Student: What is the target, and where does the binder sit on it?

Tutor: It is PhoP from Lentilactobacillus, the alkaline phosphatase synthesis transcriptional regulatory protein, possibly just one domain of it. The site combines helical surface with a loop rich in aromatic residues. Every structure and binding outcome here is computed, and none is measured.

Student: The target sequence is: MRRYEKNDTPNQTAPVPGKNGDIETTGPFTIDHKQYKVSVSGRNLKLTPKEFELMQYLVGHENQVLSRDQLLQGVWGFDYSGQSRMVDIQIAHLREKIEPDPKTPKYLKTIRGFGYEFSTGDDDAE

The starting design, a 91-residue minibinder, is: PHFSPKELRYYILIAAEAIFDVMEEQGENPDINAVVRKAGEVATKLKKRTVIIDEKEFKEIFLALAKALGVTLDPNNPKDLARLAELLANQ

Modelled complex:
């Protein structure tokens, strides 16, 4: 018997920290791998399918520096060692949606000379 | 022309990377001849052997990709080259 938070709660489904197969939480982010949805601090983001795939891959490699080649292979499935412009463009698109200020990224950082790294940034999630 | 799923994936990369690389220098009006040359370079790196793509072949690729995306674009219009690349990056 459950009350479904009937007693007034407008936010019925706060993200649950930790892992349960479909839902992943890191810092302010919640990733629903089955529903293809990402939220930040409870606000759902409007991601294209490719932006979701990129976010999913970055979260799955949190705190790891990924080169453009690794991102191109991991997200697009291409074995191409050129200086991919597609990766840079999609990183910029994702920053526009996840960063408080895309020009000064907090979560999705450029590691100059090496690639990109996703981190929630403050030791609380590692 | 009809492309297999594998061919379609390679042509997505070839077209998008070639167009975006030319746009780095030329902005939103990439020149078709520059794009065609870069497409050959991208294809060569992908296939790890010399691949030559001429203008006719590139336009066929362009139109097939546009059709696959459900859009009507003109490969002779530099803005439509740029538009296709943006759409492909989201695929």
């Amino acid at each position: 018997m459950r009350r479904y938070e009937k007693n007034d709660t407008p936010n019925q489904t706060a993200p649950v920290p930790g892992k349960n197969g479909d839902i992943e939480t890191t810092g302010p982010f919640t990733i629903d791998h089955k529903q293809y949805k990402v939220s930040v601090s409870g606000r759902n983001l409007k991601l294209t399918p490719k932006e979701f795939e990129l976010m999913q891959y970055l979260v799955g490699h949190e705190n790891q520096v990924l080169s453009r080649d690794q991102l191109l292979q991991g997200v697009w499935g291409f074995d191409y060692s050129g200086q991919s412009r597609m990766v840079d463009i999609q990183i910029a698109h994702l920053r526009e949606k996840i960063e408080p200020d895309p020009k000064t990224p907090k979560y999705l950082k450029t590691i100059r000379g090496f690639g990109y790294e996703f981190s929630t940034g403050d030791d609380d999630a590692e | 022309p009809h492309f297999s799923p594998k061919e379609l994936r390679y042509y997505i990369l070839i077209a998008a990377e070639a167009i975006f690389d030319v746009m780095e220098e030329q902005g939103e009006n990439p020149d078709i001849n520059a794009v065609v040359r870069k497409a050959g370079e991208v294809a060569t790196k992908l296939k790890k052997r010399t691949v030559i793509i001429d203008e006719k072949e590139f336009k066929e690729i362009f139109l097939a990709l546009a059709k696959a995306l459900g859009v009507t674009l003109d490969p002779n219009n530099p803005k439509d080259l740029a538009r296709l690349a943006e759409l492909l990056a989201n695929q």

How do they meet?

Tutor: The binder's first helix lies along the target's Leu72, Phe78, Tyr80, Arg85, Met86 and Ile89. Its second helix rests on target Tyr80, and its fourth reaches target Gln90.

Student: True or false: with L13K/F20V/L46M, the binder is predicted to bind less well than the starting design.

Tutor: True, far less well, with no reliable pose. In the first helix, Leu13 packs against the target's Leu72, Phe78 and Tyr80, and Phe20 against Arg85, Met86 and Ile89. Leu46, in the second helix, touches target Tyr80. Putting a charge in a greasy patch and shrinking a ring could both hurt, but their effects can't be separated.

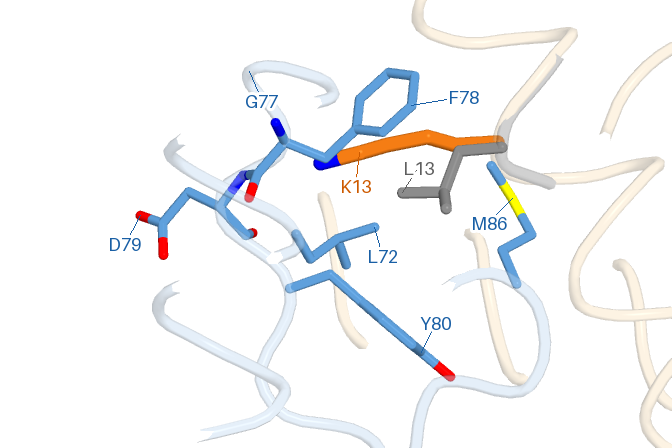
L13K overlaid on the earlier pose near target Leu72, Phe78 and Tyr80, with the old side chain gray, the new one orange and target residues blue. Each close-up shows one of several predicted models, with close polar atoms joined by dashes; the text counts only contacts that most of the models share.

Student: So if I introduce R9A/E17I/L46V, does predicted binding go down?

Tutor: Yes, it drops steeply, and the placement becomes uncertain. Both Arg9 and Glu17 sit in the first helix. Arg9 hydrogen-bonds to the backbone of target Trp76, and Glu17 to target Ser84 and the backbone of Arg85 and Met86. Alanine and isoleucine side chains cannot make those bonds, and valine offers target Tyr80 less surface.

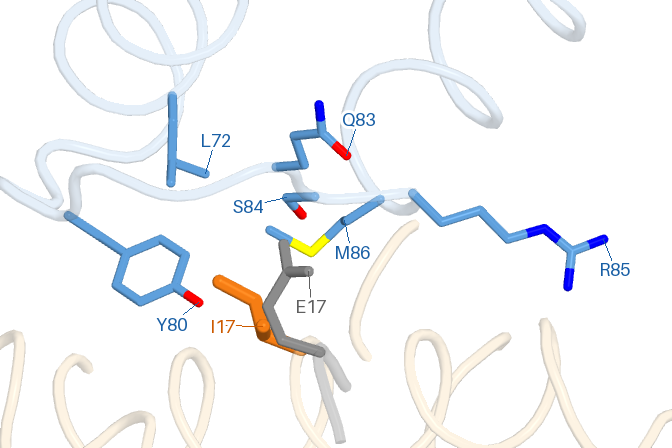
E17I beside target Ser84, Arg85 and Met86.

Student: Could F20E/K45F/L46Y cost the binder some of its grip?

Tutor: Yes, the predicted grip loosens greatly, leaving no dependable pose. Glutamate at binder position 20 would face the nonpolar target Met86 and Ile89, a plausible problem. But two second-helix neighbours of target Tyr80 also change, so blame is uncertain.

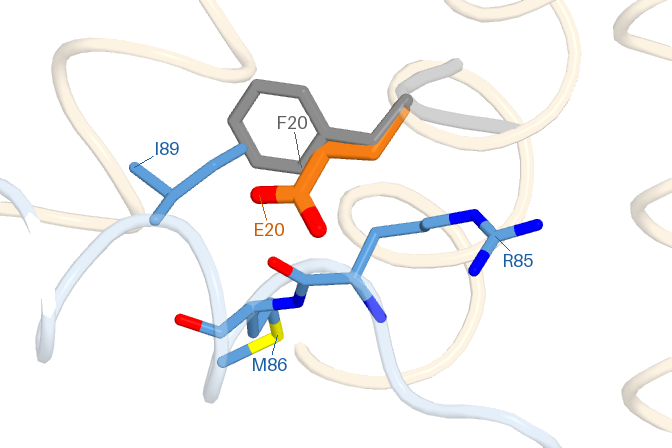
F20E overlaid on the earlier pose near target Arg85, Met86 and Ile89.

Student: True or false: L46Y alone weakens predicted binding.

Tutor: False; it binds better in the model. Leucine touches only target Tyr80, while tyrosine reaches Asp79 too. The broader ring probably covers this loop better, although binder Leu13 loses touch with target Leu72. The previous loss therefore seems to involve the other two mutations. This becomes the best design so far, and we build on it.

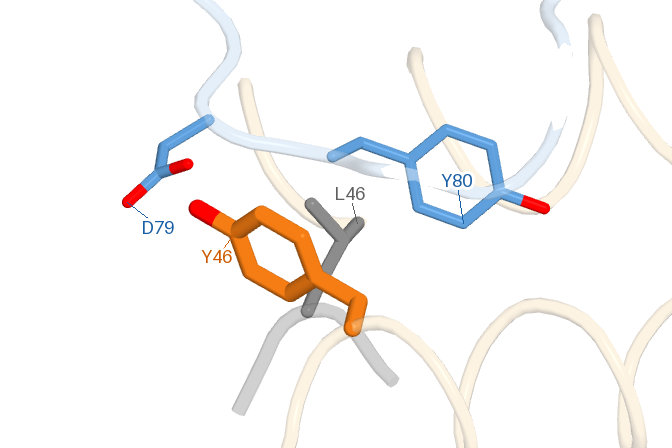
L46Y beside target Asp79 and Tyr80.

Student: If I add E24D, does binding go down?

Tutor: Yes, it is predicted to drop. Glu24, in the first helix, lies against target Arg85, and the shorter aspartate forms a salt bridge instead. Lost packing may matter, but the contacts don't fully explain it. We keep glutamate.

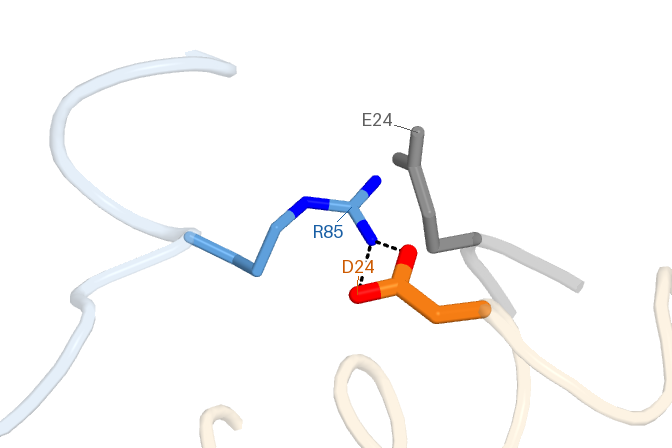
E24D beside target Arg85.

Student: Could R9I/K45R/L88M loosen the grip?

Tutor: Yes, severely in the prediction, with no settled pose. Isoleucine cannot replace binder Arg9's bond to the target Trp76 backbone. Lys45 leans on target Tyr80, and Leu88, in the fourth helix, only grazes target Met86. Those two swaps are chemically milder, so I suspect position 9, without proof.

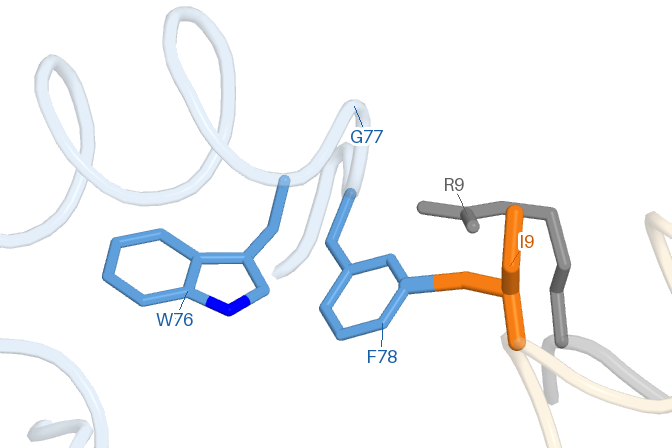
R9I beside target Trp76 and Phe78.

Student: True or false: L13F/D21E/T44S is predicted to bind less well than the best design so far.

Tutor: False; modelled binding improves, and all three carry forward. Binder Leu13 touches target Phe78 and Tyr80, while phenylalanine adds Leu72 and Met86, apparently filling that hydrophobic patch better. Further along the helix, position 21 trades a salt bridge with target Arg85 for packing against it. Position 44, in the second helix, has no lasting contact either way. The ring is an appealing explanation, but it isn't isolated.

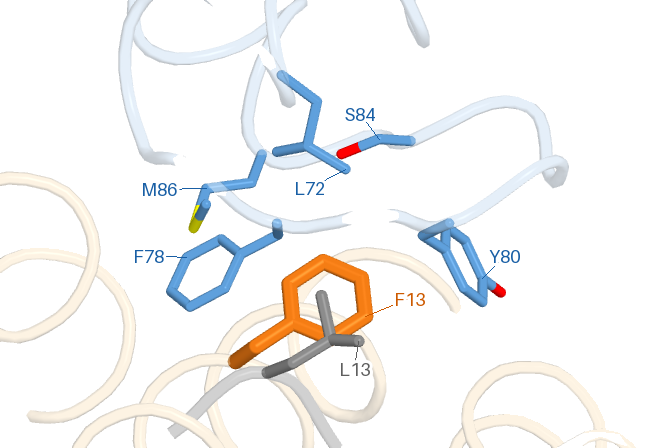
L13F among target Leu72, Phe78, Tyr80 and Met86.

Student: So if I introduce R37K/E41D/K48G, does binding go down?

Tutor: Yes, the prediction worsens. None of these binder positions holds a steady target contact before or after, so contacts don't explain it. Positions 37 and 41 are in the second helix and 48 is in a loop, where glycine might add unwanted flexibility.

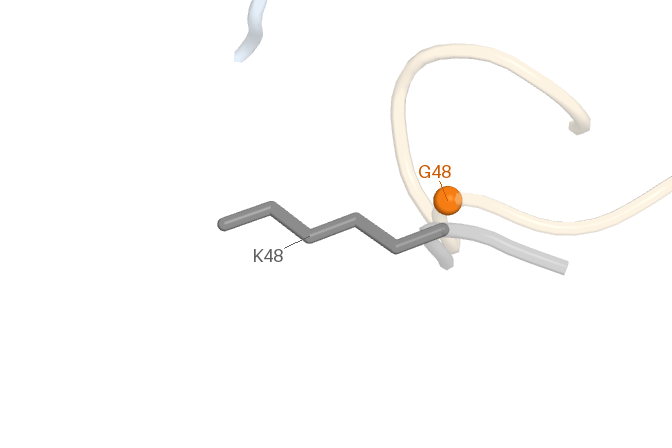
K48G, with no target residue near enough to draw.

Student: Could I12F/F20K/E21Q cost some grip?

Tutor: Yes, the computed grip loosens sharply, and no convincing pose remains. All three are in the first helix. Ile12 only brushes target Phe78, and a ring might crowd it. Lysine replaces Phe20's ring against target Met86 and Ile89, bringing positive charge near Arg85 just as glutamine removes a negative one.

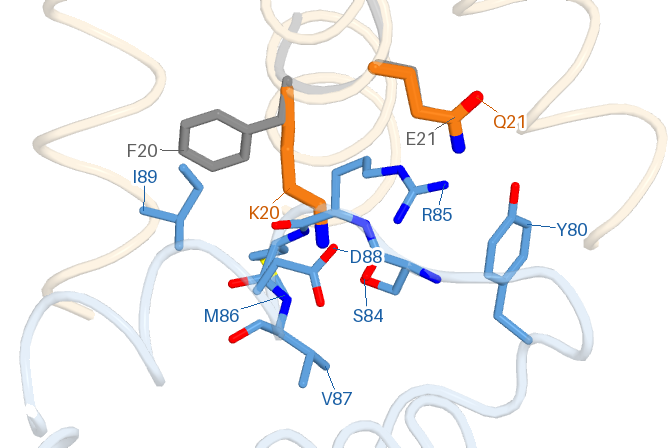
F20K and E21Q overlaid on the earlier pose near target Arg85, Met86 and Ile89.

Student: True or false: A89F lowers predicted binding.

Tutor: True, drastically, and the model can't place the binder reliably. Ala89, in the fourth helix, sits against target Gln90, and its backbone hydrogen-bonds to that residue and target Trp76. So close an approach probably leaves no room for a ring.

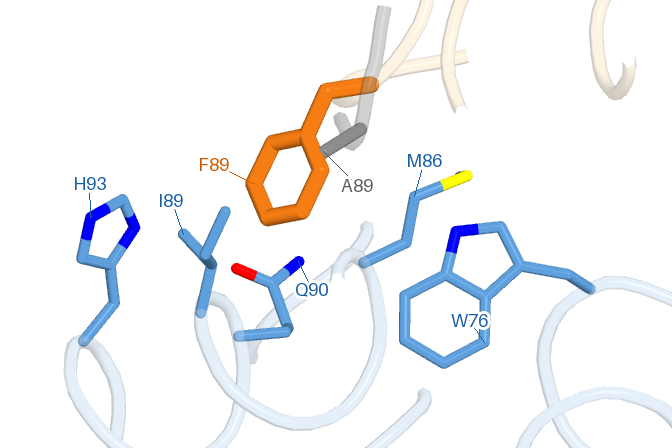
A89F near target Trp76, Met86, Gln90 and His93.

Student: If I introduce E25K/N33K/N90Q, does binding go down?

Tutor: No, it is predicted to go up, giving a new best design so far. Binder Asn90, in the fourth helix, hydrogen-bonds to target Gln90. The longer glutamine keeps that bond and also bonds to and packs against target Thr48. Binder Glu86 now meets target His93. Positions 25 and 33, in the first and second helices, make no steady contact before or after, though the new lysines could still contribute.

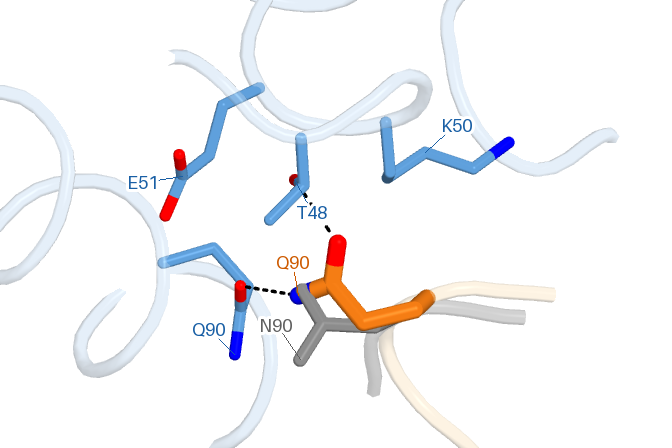
N90Q near target Thr48 and Gln90.

Student: Could E86I loosen the grip?

Tutor: Yes, it loosens in the model. Glu86, also in the fourth helix, hydrogen-bonds to and rests on target His93, while isoleucine makes no lasting contact. Binder Gln90 loses both its partners too, suggesting that these polar contacts support each other.

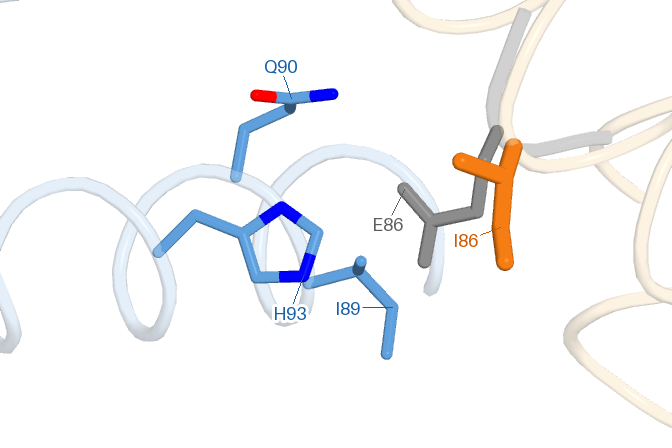
E86I near target Gln90 and His93.

Student: True or false: E17L is predicted to weaken binding.

Tutor: True, greatly, with no trustworthy pose. Binder Glu17's carboxylate accepts hydrogen bonds from target Ser84 and the backbone of Arg85 and Met86. Leucine has similar bulk but would leave those groups without a partner. As a lone mutation, it shows how much this position matters to the prediction.

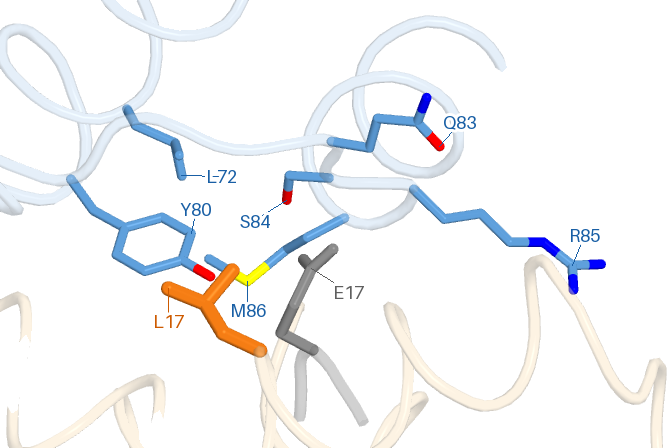
E17L beside target Ser84, Arg85 and Met86.

Student: So if I introduce F13Q/E17R/E24D, does binding go down?

Tutor: Yes, predicted binding plunges and the pose is unresolved. Glutamine puts a polar group in binder Phe13's hydrophobic patch, arginine offers hydrogen-bond donors where Glu17 supplies acceptors, and E24D is already unfavorable alone.

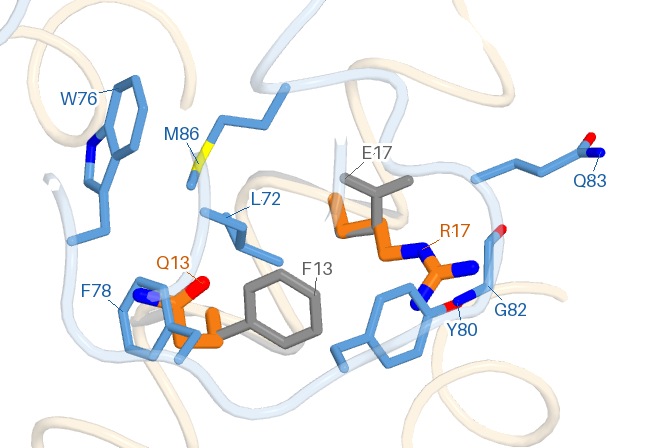
E17R and F13Q overlaid on the earlier pose near target Phe78, Tyr80 and Met86.

Student: Could Q90L cost some grip?

Tutor: Yes, a great deal of the predicted grip. The binder's glutamine bonds to target Thr48 and Gln90, whereas leucine merely skims those two, Lys50 and His93. Binder Glu86 also lets go of target His93, and Glu24 of Arg85. This corner seems to need a polar tip.

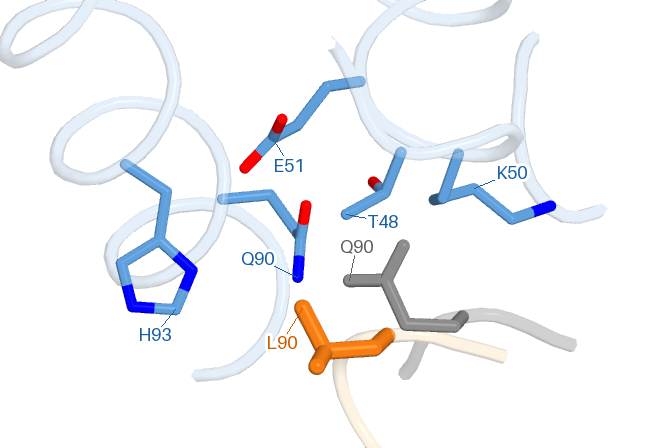
Q90L near target Thr48, Lys50, Gln90 and His93.

Student: True or false: R9V/K45F/Q90G is expected to bind less well.

Tutor: True, far less well, without a credible pose. The binder gives up the side chains that bond to target Trp76, Thr48 and Gln90, and swaps a flexible lysine beside target Tyr80 for a rigid ring. Any of these could contribute.

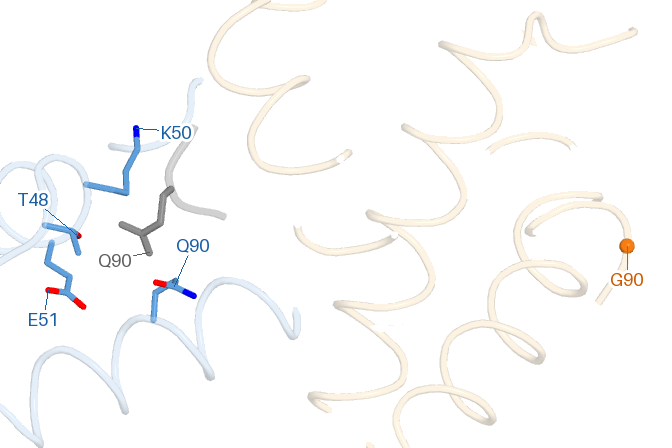
Q90G overlaid on the earlier pose near target Thr48 and Gln90.

Student: If I introduce F13L/E21D/Q90N, does binding go down?

Tutor: Yes, the predicted drop is large. These restore three starting residues. Leu13 no longer reaches target Leu72 or Met86, Asn90 misses target Thr48, and binder Glu86 loses target His93. Asp21 regains its salt bridge with target Arg85, apparently too little compensation. This supports the three larger residues as a group.

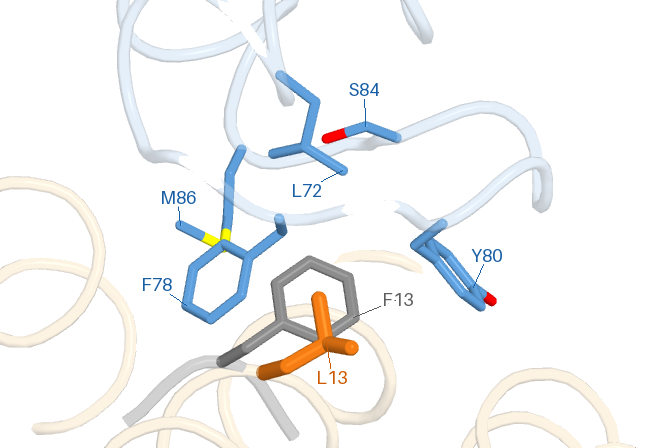
F13L among target Leu72, Phe78, Tyr80 and Met86.

Student: Could E17W/V42D/K45V loosen the grip?

Tutor: Yes, heavily in the model, which finds no firm pose. Tryptophan is bulky and lacks binder Glu17's carboxylate. In the second helix, Val42 and Lys45 both lie against target Tyr80, so a charge at one and a shorter chain at the other may spoil that packing too.

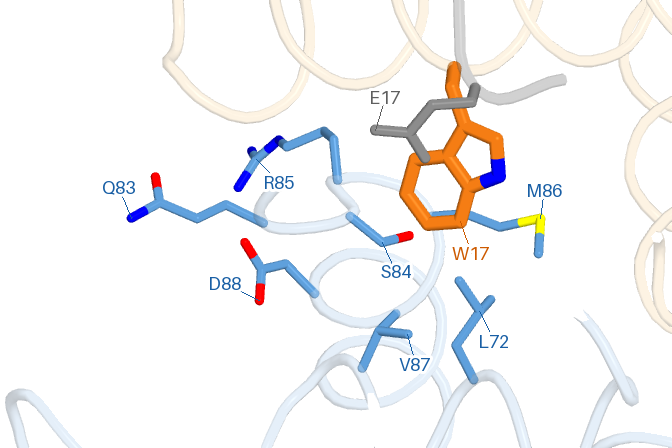
E17W overlaid on the earlier pose near target Ser84, Arg85 and Met86.

Student: True or false: E17D/E24D/E86D, which preserves every charge, lowers predicted binding.

Tutor: True, by a wide margin. Binder Asp17 keeps the hydrogen bonds but stops packing on target Arg85, while Asp24 gains a salt bridge there. Asp86 loses target His93, and binder Ala89 loses its packing on target Met86 and Gln90. Length seems to matter as well as charge, though the three effects are entangled.

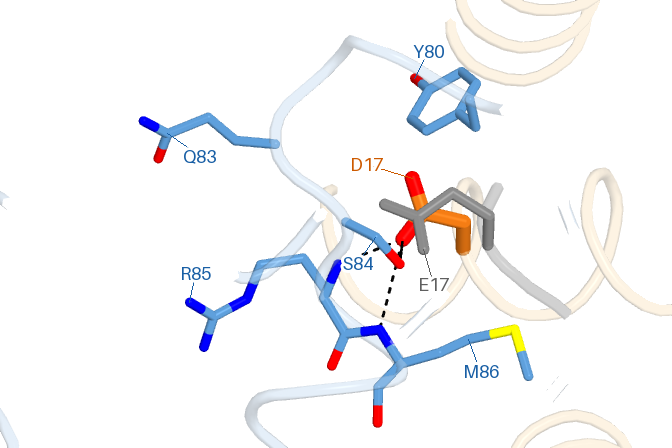
E17D beside target Ser84, Arg85 and Met86.

Student: Which design comes out best overall?

Tutor: The one carrying L13F/D21E/E25K/N33K/T44S/L46Y/N90Q. It is predicted to bind far better than the start, with a confidently modelled interface.

Its sequence is: PHFSPKELRYYIFIAAEAIFEVMEKQGENPDIKAVVRKAGEVASKYKKRTVIIDEKEFKEIFLALAKALGVTLDPNNPKDLARLAELLAQQ

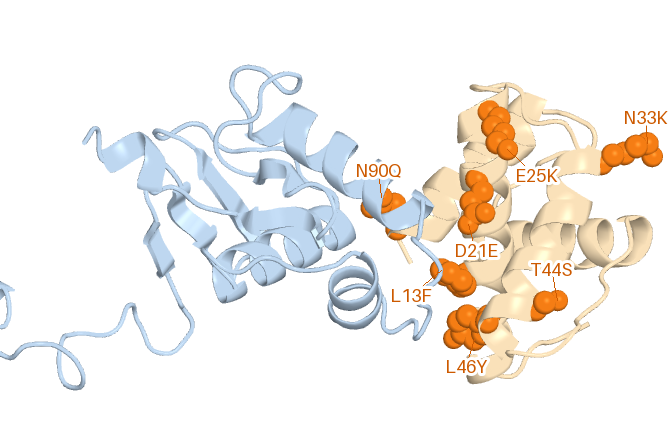
The final complex, with the target pale blue, the binder pale orange and side chains that differ from the start as orange spheres.

Student: So what does this target want from a binder?

Tutor: The predictions favor aromatic rings on the target's hydrophobic surface: Phe13 against Leu72, Phe78, Tyr80 and Met86, Phe20 against Met86 and Ile89, and Tyr46 against Tyr80. They favor polar anchors with enough reach: Glu17 for target Ser84 and the adjoining backbone, Glu24 for target Arg85, Glu86 for target His93, and the binder's Gln90 for target Thr48 and Gln90. Binder position 89 does best small, as alanine. Arg9, Glu21, Val42 and Lys45 also look worth keeping, though their evidence, like that for Phe13 and Phe20, comes only from combined mutations.

The predictions argue against replacing the polar anchors with hydrophobic residues, putting charges in the greasy patches, adding bulk at position 89, or shortening the interface glutamates, even when that yields a salt bridge.